Mutations in a helical minibinder against a bacterial macro domain-containing protein

Target, a bacterial macro domain-containing protein: MRFTTIDLLTIAGKEAIAISTNGTVKPDGSANMGRGNALAVAARFPAIAAKLGHLIQTSGNHVHDLGSNIFSFPVEETWLSQAELRLVKRSAQELLALVEARGIDRITLPLPGCGKGGLDRTEVIAVLEQIFDDRFLVTQQPDNLPGSISVKDSPAGLKKQSGC

Starting binder, 65 residues: NSEEIKEIIKQIKSLMKQIKALLKKLKYMEANGAPEEAIQELEDEIYDLAVAKRKLQKMLKKLLA

Computed backbone of the complex, before any changes:
């Protein structure tokens, strides 16, 4: 897998992305999109919350195709649960299988379960490196932040091949 | 130290009580069709309290190790 500083929101709907999700379905049948990138993506693509809610109810808290090249990546059992490394591992395996089945050449996702999710970055990276290949781009922004990263987002000074 | 551990436990218990009360309020608001913005604001508050509780629980685990 490779690292990037690209803002997930700048490519949403244009390139394949995965968003960190949880398994909570609200009383109206839509998924609880949490906070961060998933909430921001759901604001731009209003149909994905209802679609994810339906898929959780019928097929469980799993990786799902939400349309518009957007995929769910479960990291928590509920919106208030701590992120779990076992879920990150399971979701990575499911996403790989789906990427293979769909012939997806590139997919971008935030580093799952880190930051307020509470997982250790080194442990998450180690799990993902065992499963993901170079089709997978992991953003270095754990939360939904705009592409405010400095000149290094552009050429030369960014060391993608050295990892984090 | 025993004083620091007691204070952390007290703070965790206080956060648990606040979260429980707000979850009850959230359930009431959802059942009564409160505006989506009001529901989101309350969820954000509950989530931040849950994160604060987890940080204290992690700190407590280190002190008891």
């Amino acid at each position: 897998m490779r690292f990037t500083t690209i803002d997930l929101l700048t490519i949403a709907g244009k390139e394949a992305i995965a968003i960190s999700t949880n398994g909570t379905v609200k009383p109206d049948g839509s998924a609880n999109m949490g906070r961060g990138n998933a909430l921001a993506v759901a604001a731009r693509f209003p149909a994905i919350a209802a679609k994810l809610g339906h898929l959780i109810q019928t097929s469980g808290n799993h990786v799902h195709d939400l349309g518009s090249n957007i995929f769910s990546f479960p990291v928590e059992e509920t919106w208030l649960s701590q992120a779990e490394l076992r879920l990150v591992k399971r979701s990575a395996q499911e996403l790989l299988a789906l990427v293979e089945a769909r012939g997806i050449d590139r997919i971008t996702l935030p580093l799952p379960g880190c930051g307020k999710g509470g997982l250790d970055r080194t442990e998450v990276i180690a799990v993902l490196e065992q499963i993901f290949d170079d089709r997978f781009l992991v953003t270095q922004q754990p939360d939904n932040l705009p592409g405010s990263i400095s000149v290094k987002d552009s050429p030369a000074g960014l060391k993608k091949q050295s990892g984090c | 130290n025993s004083e620091e551990i007691k204070e952390i436990i007290k703070q965790i218990k206080s956060l648990m009580k606040q979260i429980k009360a707000l979850l009850k309020k959230l359930k009431y608001m959802e059942a009564n069709g409160a505006p989506e913005e009001a529901i989101q604001e309350l969820e954000d508050e509950i989530y931040d309290l849950a994160v604060a509780k987890r940080k204290l629980q992690k700190m407590l685990k280190k002190l008891l190790a």

The site was formed mostly by target loops. It offered the hydrophobic side chains of W79 and L80, with P27, N32 and Q82 around them and the positively charged R35 and K116 nearby. From the binder's first helix, L23, L26 and E30 met target L80, W79 and P27, respectively. The second helix supplied the rest of the interface, from E43 to R54, including salt bridges from D44 and D48. All structures and binding effects described here were predicted by computation, and none was measured in a laboratory.

Round 1 introduced E30I and E36Y, and the modelled interface deteriorated. Binder E30, in the first helix, had rested against target P27, which the shorter, branched isoleucine only grazed. Position 36, in the second helix, made no lasting contact as either residue. The poorer fit to P27 may have contributed, but the mutations were not tested separately. The starting design was retained.

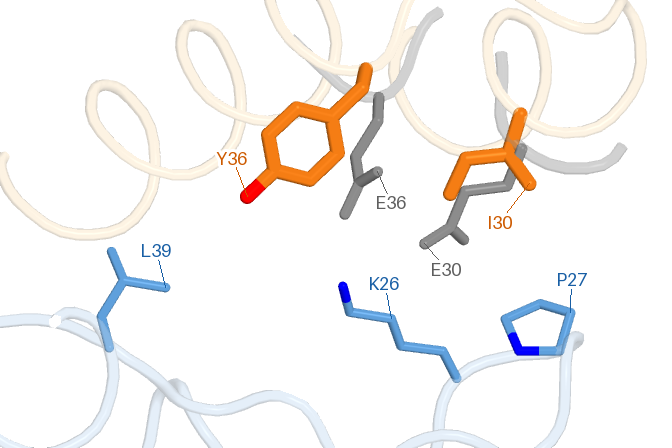
E30I and E36Y near target K26, P27 and L39, with old side chains in gray, new ones in orange and target residues in blue. The close-ups each come from a single predicted structure, whose polar contacts are dashed; a bond that most other predictions lack is treated as absent in the text.

In round 2, I46A scored above the starting design and was carried forward. In the middle of the second helix, isoleucine had touched target W79 and L80, whereas alanine touched only W79. Binder L23 now reached W79 as well, binder E36 formed a salt bridge with target K26, and binder Q40 hydrogen-bonded to the backbone of target G34. Binder D44 no longer lay against target R35, although their salt bridge remained. The smaller side chain probably let the helices settle more favorably around the tryptophan.

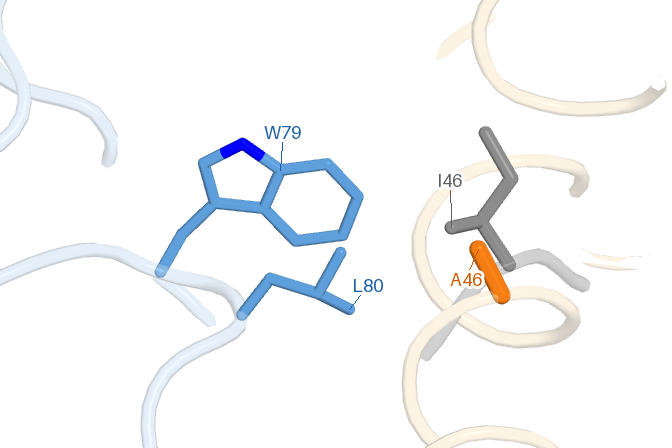
I46A beside target W79 and L80.

Round 3 paired E36D with D44I, and the predicted effect was neutral. The shorter aspartate lost the salt bridge to target K26, while isoleucine gave up the one to target R35 and only brushed R35 and L39. Binder Q40 lost its backbone hydrogen bond, but binder Y47 gained one to target K116 and also met target L80. These gains may have offset the losses, and neither salt bridge appeared indispensable. The pair was not kept.

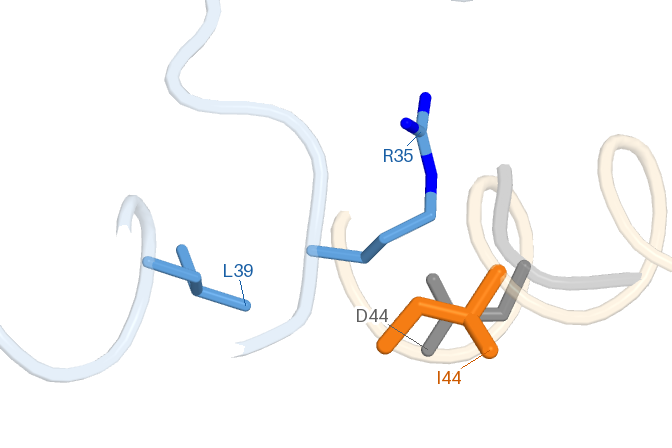
D44I with target R35 and L39.

With L26V and E36L in round 4, the modelled interaction became much weaker. Valine in the first helix did not reach target W79 as leucine had, and leucine at binder position 36 could not form a salt bridge with target K26. The binder shifted on the target, and the hydrogen bonds from its Q40 and E43 to target G34 and N32 disappeared. Either mutation could have started that movement, and both were discarded.

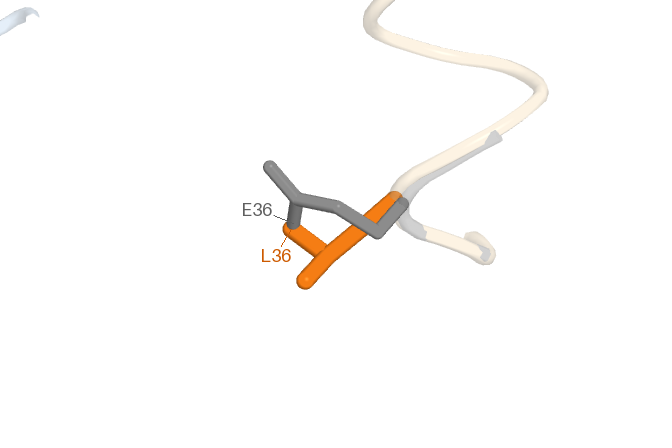
E36L, with the old binder superimposed on the new pose and no target residue close enough to be drawn.

Round 5 combined K17V and R54W, which were predicted to be advantageous. Late in the second helix, arginine had hydrogen-bonded to the backbone of target L80 and touched Q82. Tryptophan instead lay across target L80, S81 and Q82, and binder Y47 traded its contact with target K116 for one with L80. A broad ring covering this loop is the likelier source of the gain, since binder position 17 stayed off the target, although neither mutation was isolated. Both entered the best design so far.

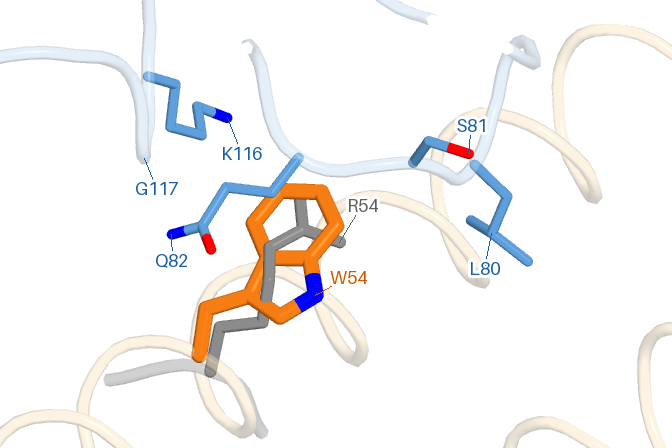
R54W with target L80, S81, Q82, K116 and G117.

The mutations in round 6 were L26H and E43Q, and the modelled interface improved. Histidine lay against target W79 as leucine had, and glutamine preserved both the hydrogen bond to target N32 and the contact with W79. The contacts therefore did not explain the gain. A histidine ring can pair well with an indole, and a neutral amide is less costly to bury than a carboxylate, so either might have helped. Both were carried forward.

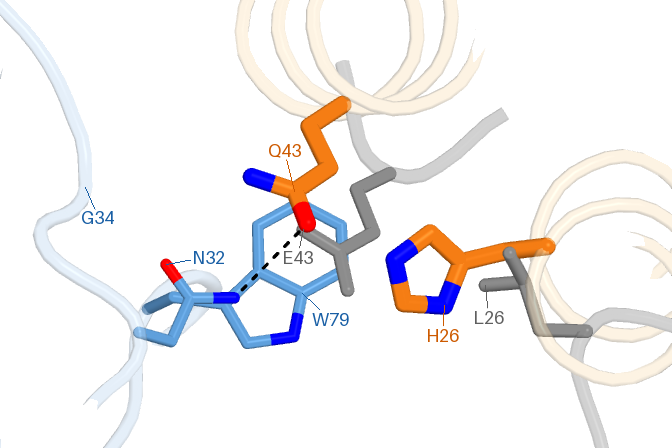
E43Q and L26H with target N32, G34 and W79.

In round 7, A46G and A50G scored far below the best design so far. The binder alanines had touched target W79 and L80, respectively, but G46 only skimmed L80 and G50 made no persistent contact. Binder L22 and Y47 moved against W79, while other contacts, including the Q40 hydrogen bond, were lost. Glycine removes the methyl group and tends to destabilize a helix, so the pair probably harmed both fit and rigidity. The alanines stayed.

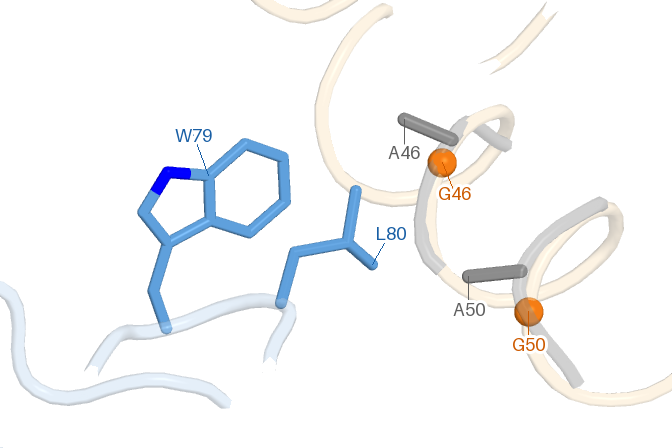
A46G and A50G beside target W79 and L80.

Round 8 tested M29L and A52T, which were predicted to be tolerated, with no clear gain. Neither position, one in each helix, engaged the target consistently before or after mutation, which fits the lack of effect. Neither mutation was adopted.

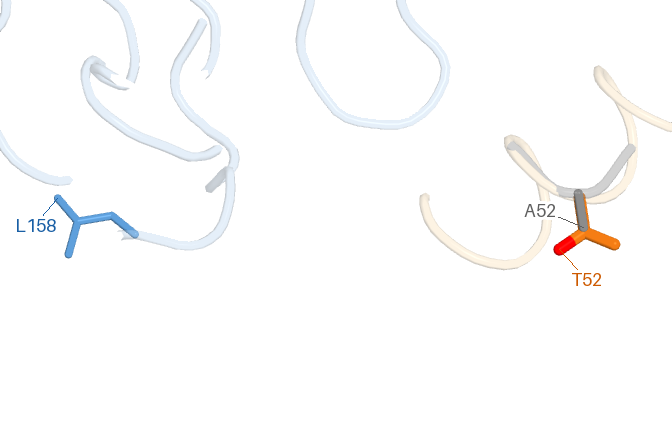
A52T near target L158.

E30Q, in round 9, left the modelled interaction essentially unchanged. Glutamate had rested on target P27, whereas glutamine made only glancing contact with K26 and P27. This single mutation suggested that neither the negative charge nor close contact with the proline was essential. Binder E30 was retained.

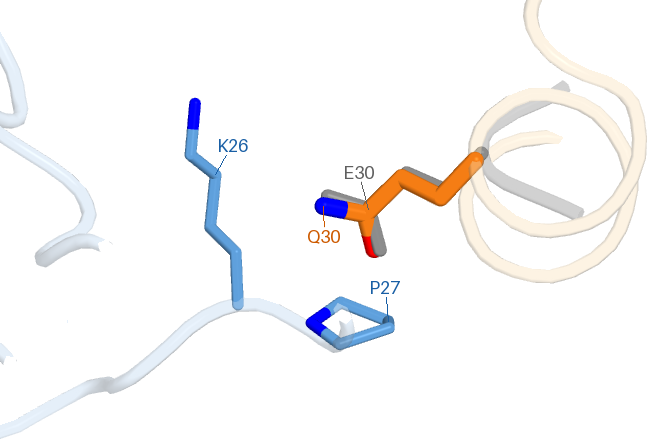
E30Q with target K26 and P27.

Round 10 brought E36G and Q43D, and the predicted effect was strongly negative. Glycine removed the salt bridge to target K26. Aspartate still touched target W79 but lost the hydrogen bond to N32, plausibly because it is shorter than either glutamate or glutamine, both of which had made that bond. Binder H26 also parted from W79, and binder V51 from target G117. A glycine in the helix may have added to the damage, and the pair was rejected.

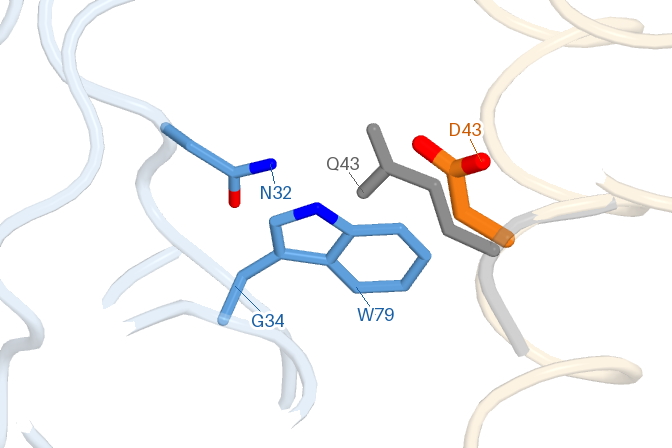
Q43D with target N32, G34 and W79.

For H26F and Y47M in round 11, the modelled interaction was weaker. Phenylalanine maintained the contact with target W79. In the second helix, tyrosine had spanned target R35 and L80, whereas methionine touched R35 and W79. Binder V51 left target G117, and new polar contacts from binder Q43, D44 and D48 to target G34 and R35 did not make up the deficit. The flexible methionine may have filled the space less well than a ring, or the polarity of histidine may have mattered. Neither mutation was kept.

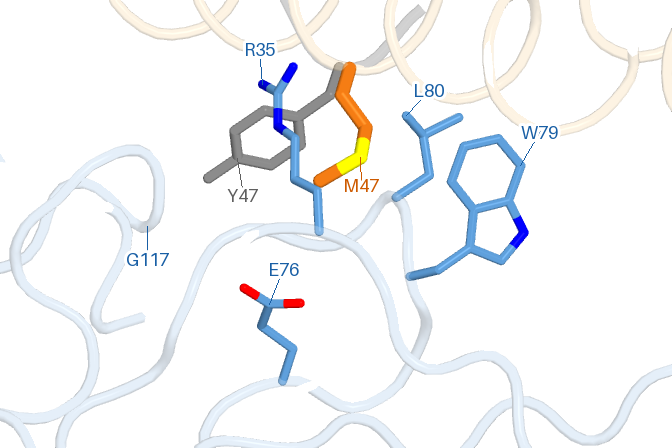
Y47M with target R35, E76, W79, L80 and G117.

Round 12 introduced E30R and Q40M, and the design scored below the best design so far. Arginine still lay against target P27, though it brought a positive charge near target K26. Methionine kept the contact with target L39 but had no amide to hydrogen-bond to the G34 backbone. Binder D44 and D48 gained salt bridges to target R35, and binder Y47 a hydrogen bond to target E76, while binder V51 lost target G117. Additional polar contacts thus did not guarantee a better prediction, and the pair was dropped.

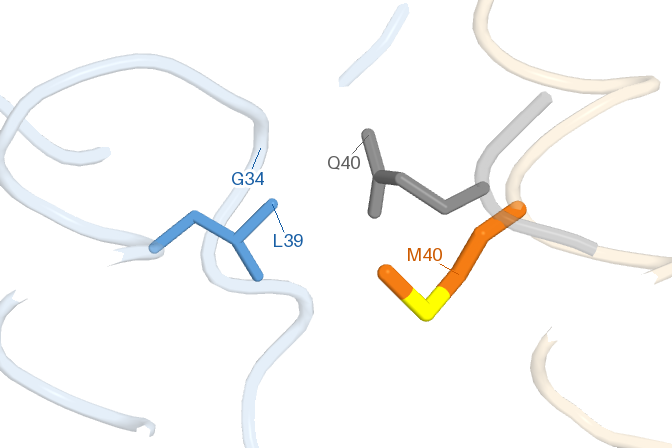
Q40M beside target G34 and L39.

In round 13, K55Q had no appreciable predicted effect. Neither lysine nor glutamine at this position in the second helix held a contact with the target, so the charge appeared to matter little. The lysine remained.

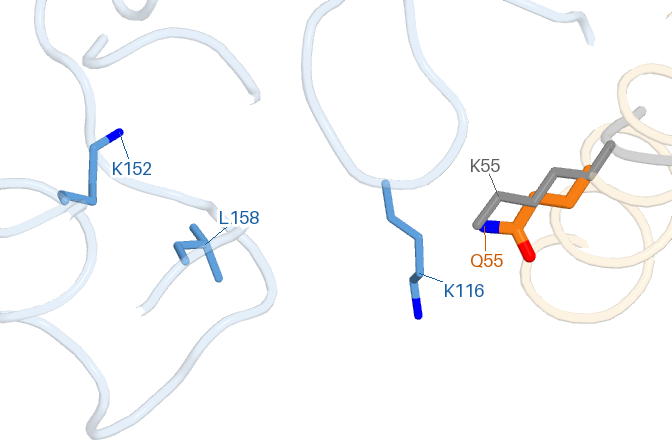
K55Q near target K116, K152 and L158.

L23W and W54I, in round 14, were predicted to be severely damaging. Binder L23 had touched target W79 and L80, and binder W54 had covered L80 through Q82. The mutated binder moved to a different surface, where its W23 met target A101, R102 and G103 and its I54 met target L96 and A97. The hydrogen bonds to target N32 and G34 were lost. Crowding at position 23, loss of the broad ring at 54, or both may have dislodged it. Both mutations were discarded.

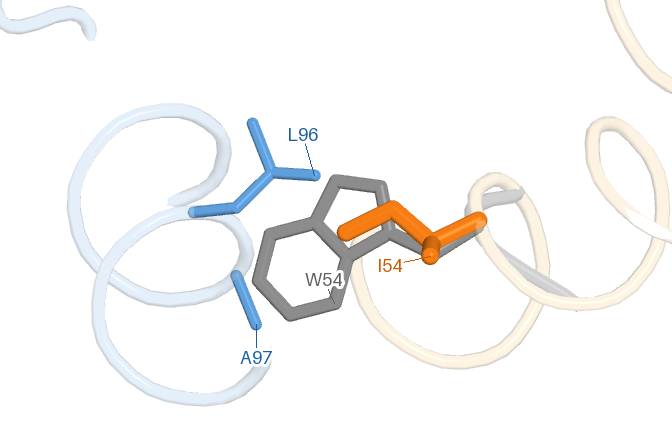
W54I with target L96 and A97, with the old binder superimposed on the new pose.

Round 15 combined E36Q and A50P, and the modelled interface deteriorated sharply. Glutamine replaced the salt bridge to target K26 with a faint contact. Proline still touched target L80, but it lacks the backbone NH that a helix needs and may have distorted the second helix. Consistent with this, binder Y47 moved from target L80 to G34 and W79, and binder Q40 lost both G34 and L39. The pair was not carried forward.

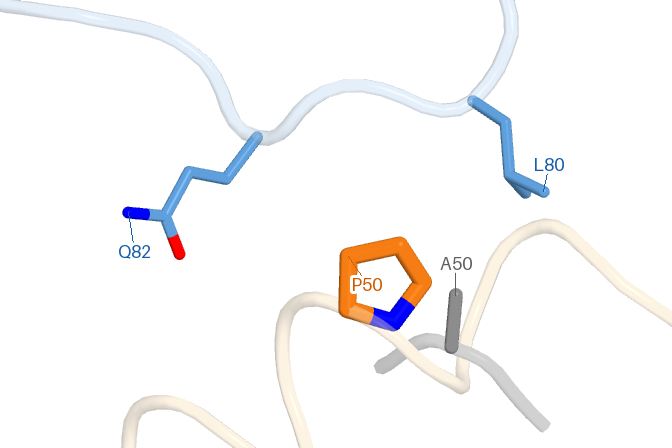
A50P beside target L80 and Q82.

With Q40Y and Y47D in round 16, the design scored far below the best design so far. Tyrosine at binder position 40 touched target L39 but made no hydrogen bond to G34. Aspartate at 47 formed a salt bridge with target R35 but gave up the contact with L80. Binder D44 gained a salt bridge to target K116, and binder V51 lost target G117. Charge pairing apparently could not replace the ring and the backbone hydrogen bond, and neither mutation was retained.

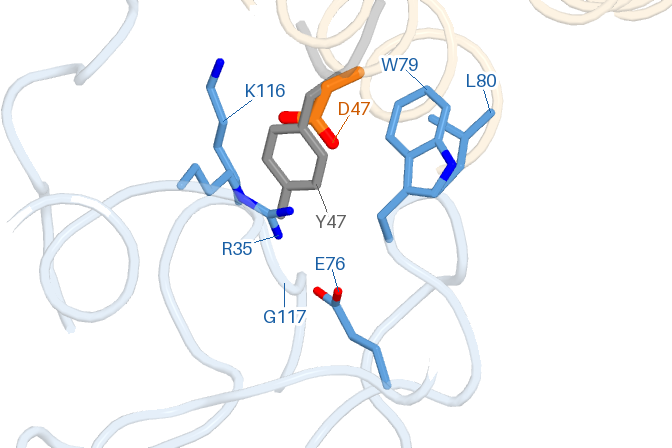
Y47D with target R35, E76, W79, L80, K116 and G117.

The best design overall came from round 6 and carried K17V, L26H, E43Q, I46A and R54W. It scored far above the starting design, and its interface was predicted with confidence.

Final binder: NSEEIKEIIKQIKSLMVQIKALLKKHKYMEANGAPEEAIQELQDEAYDLAVAKWKLQKMLKKLLA

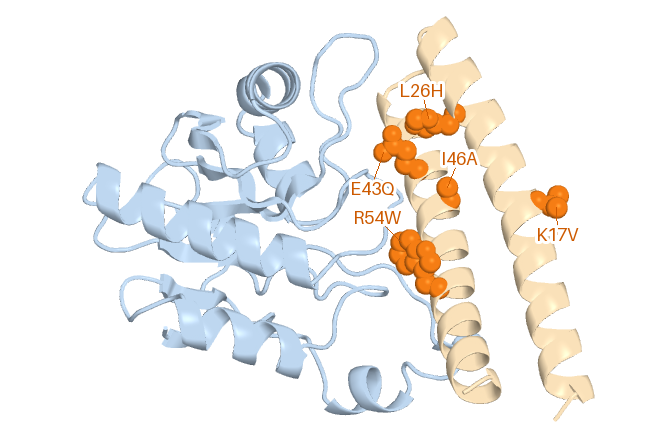
The final complex, with the target in pale blue, the binder in pale orange and the side chains that differ from the start as orange spheres.

Overall, the predictions favored a close fit around target W79 and L80. Binder L23 and H26 approached this patch from the first helix, and the small A46 and A50 from the second. Large aromatic residues suited binder position 47, between target R35 and L80, and position 54, over L80, S81 and Q82. Glutamines at binder positions 40 and 43 had the reach to hydrogen-bond to target G34 and N32. At the edges, binder E36 and D48 paired with target K26 and K116, binder V51 lay against K116 and G117, and binder E30 met P27. Only the benefit of I46A was isolated, so the other preferences remain inferences from paired mutations and contacts.

The predictions disfavored designs with glycine or proline in the second helix, a bulky residue at binder position 23, short residues at 26, 43 or 47, or no negative charge at 36. They gave no support to trading close packing or backbone hydrogen bonds for extra salt bridges, and the mutations tried at binder positions 29, 52 and 55 made little difference.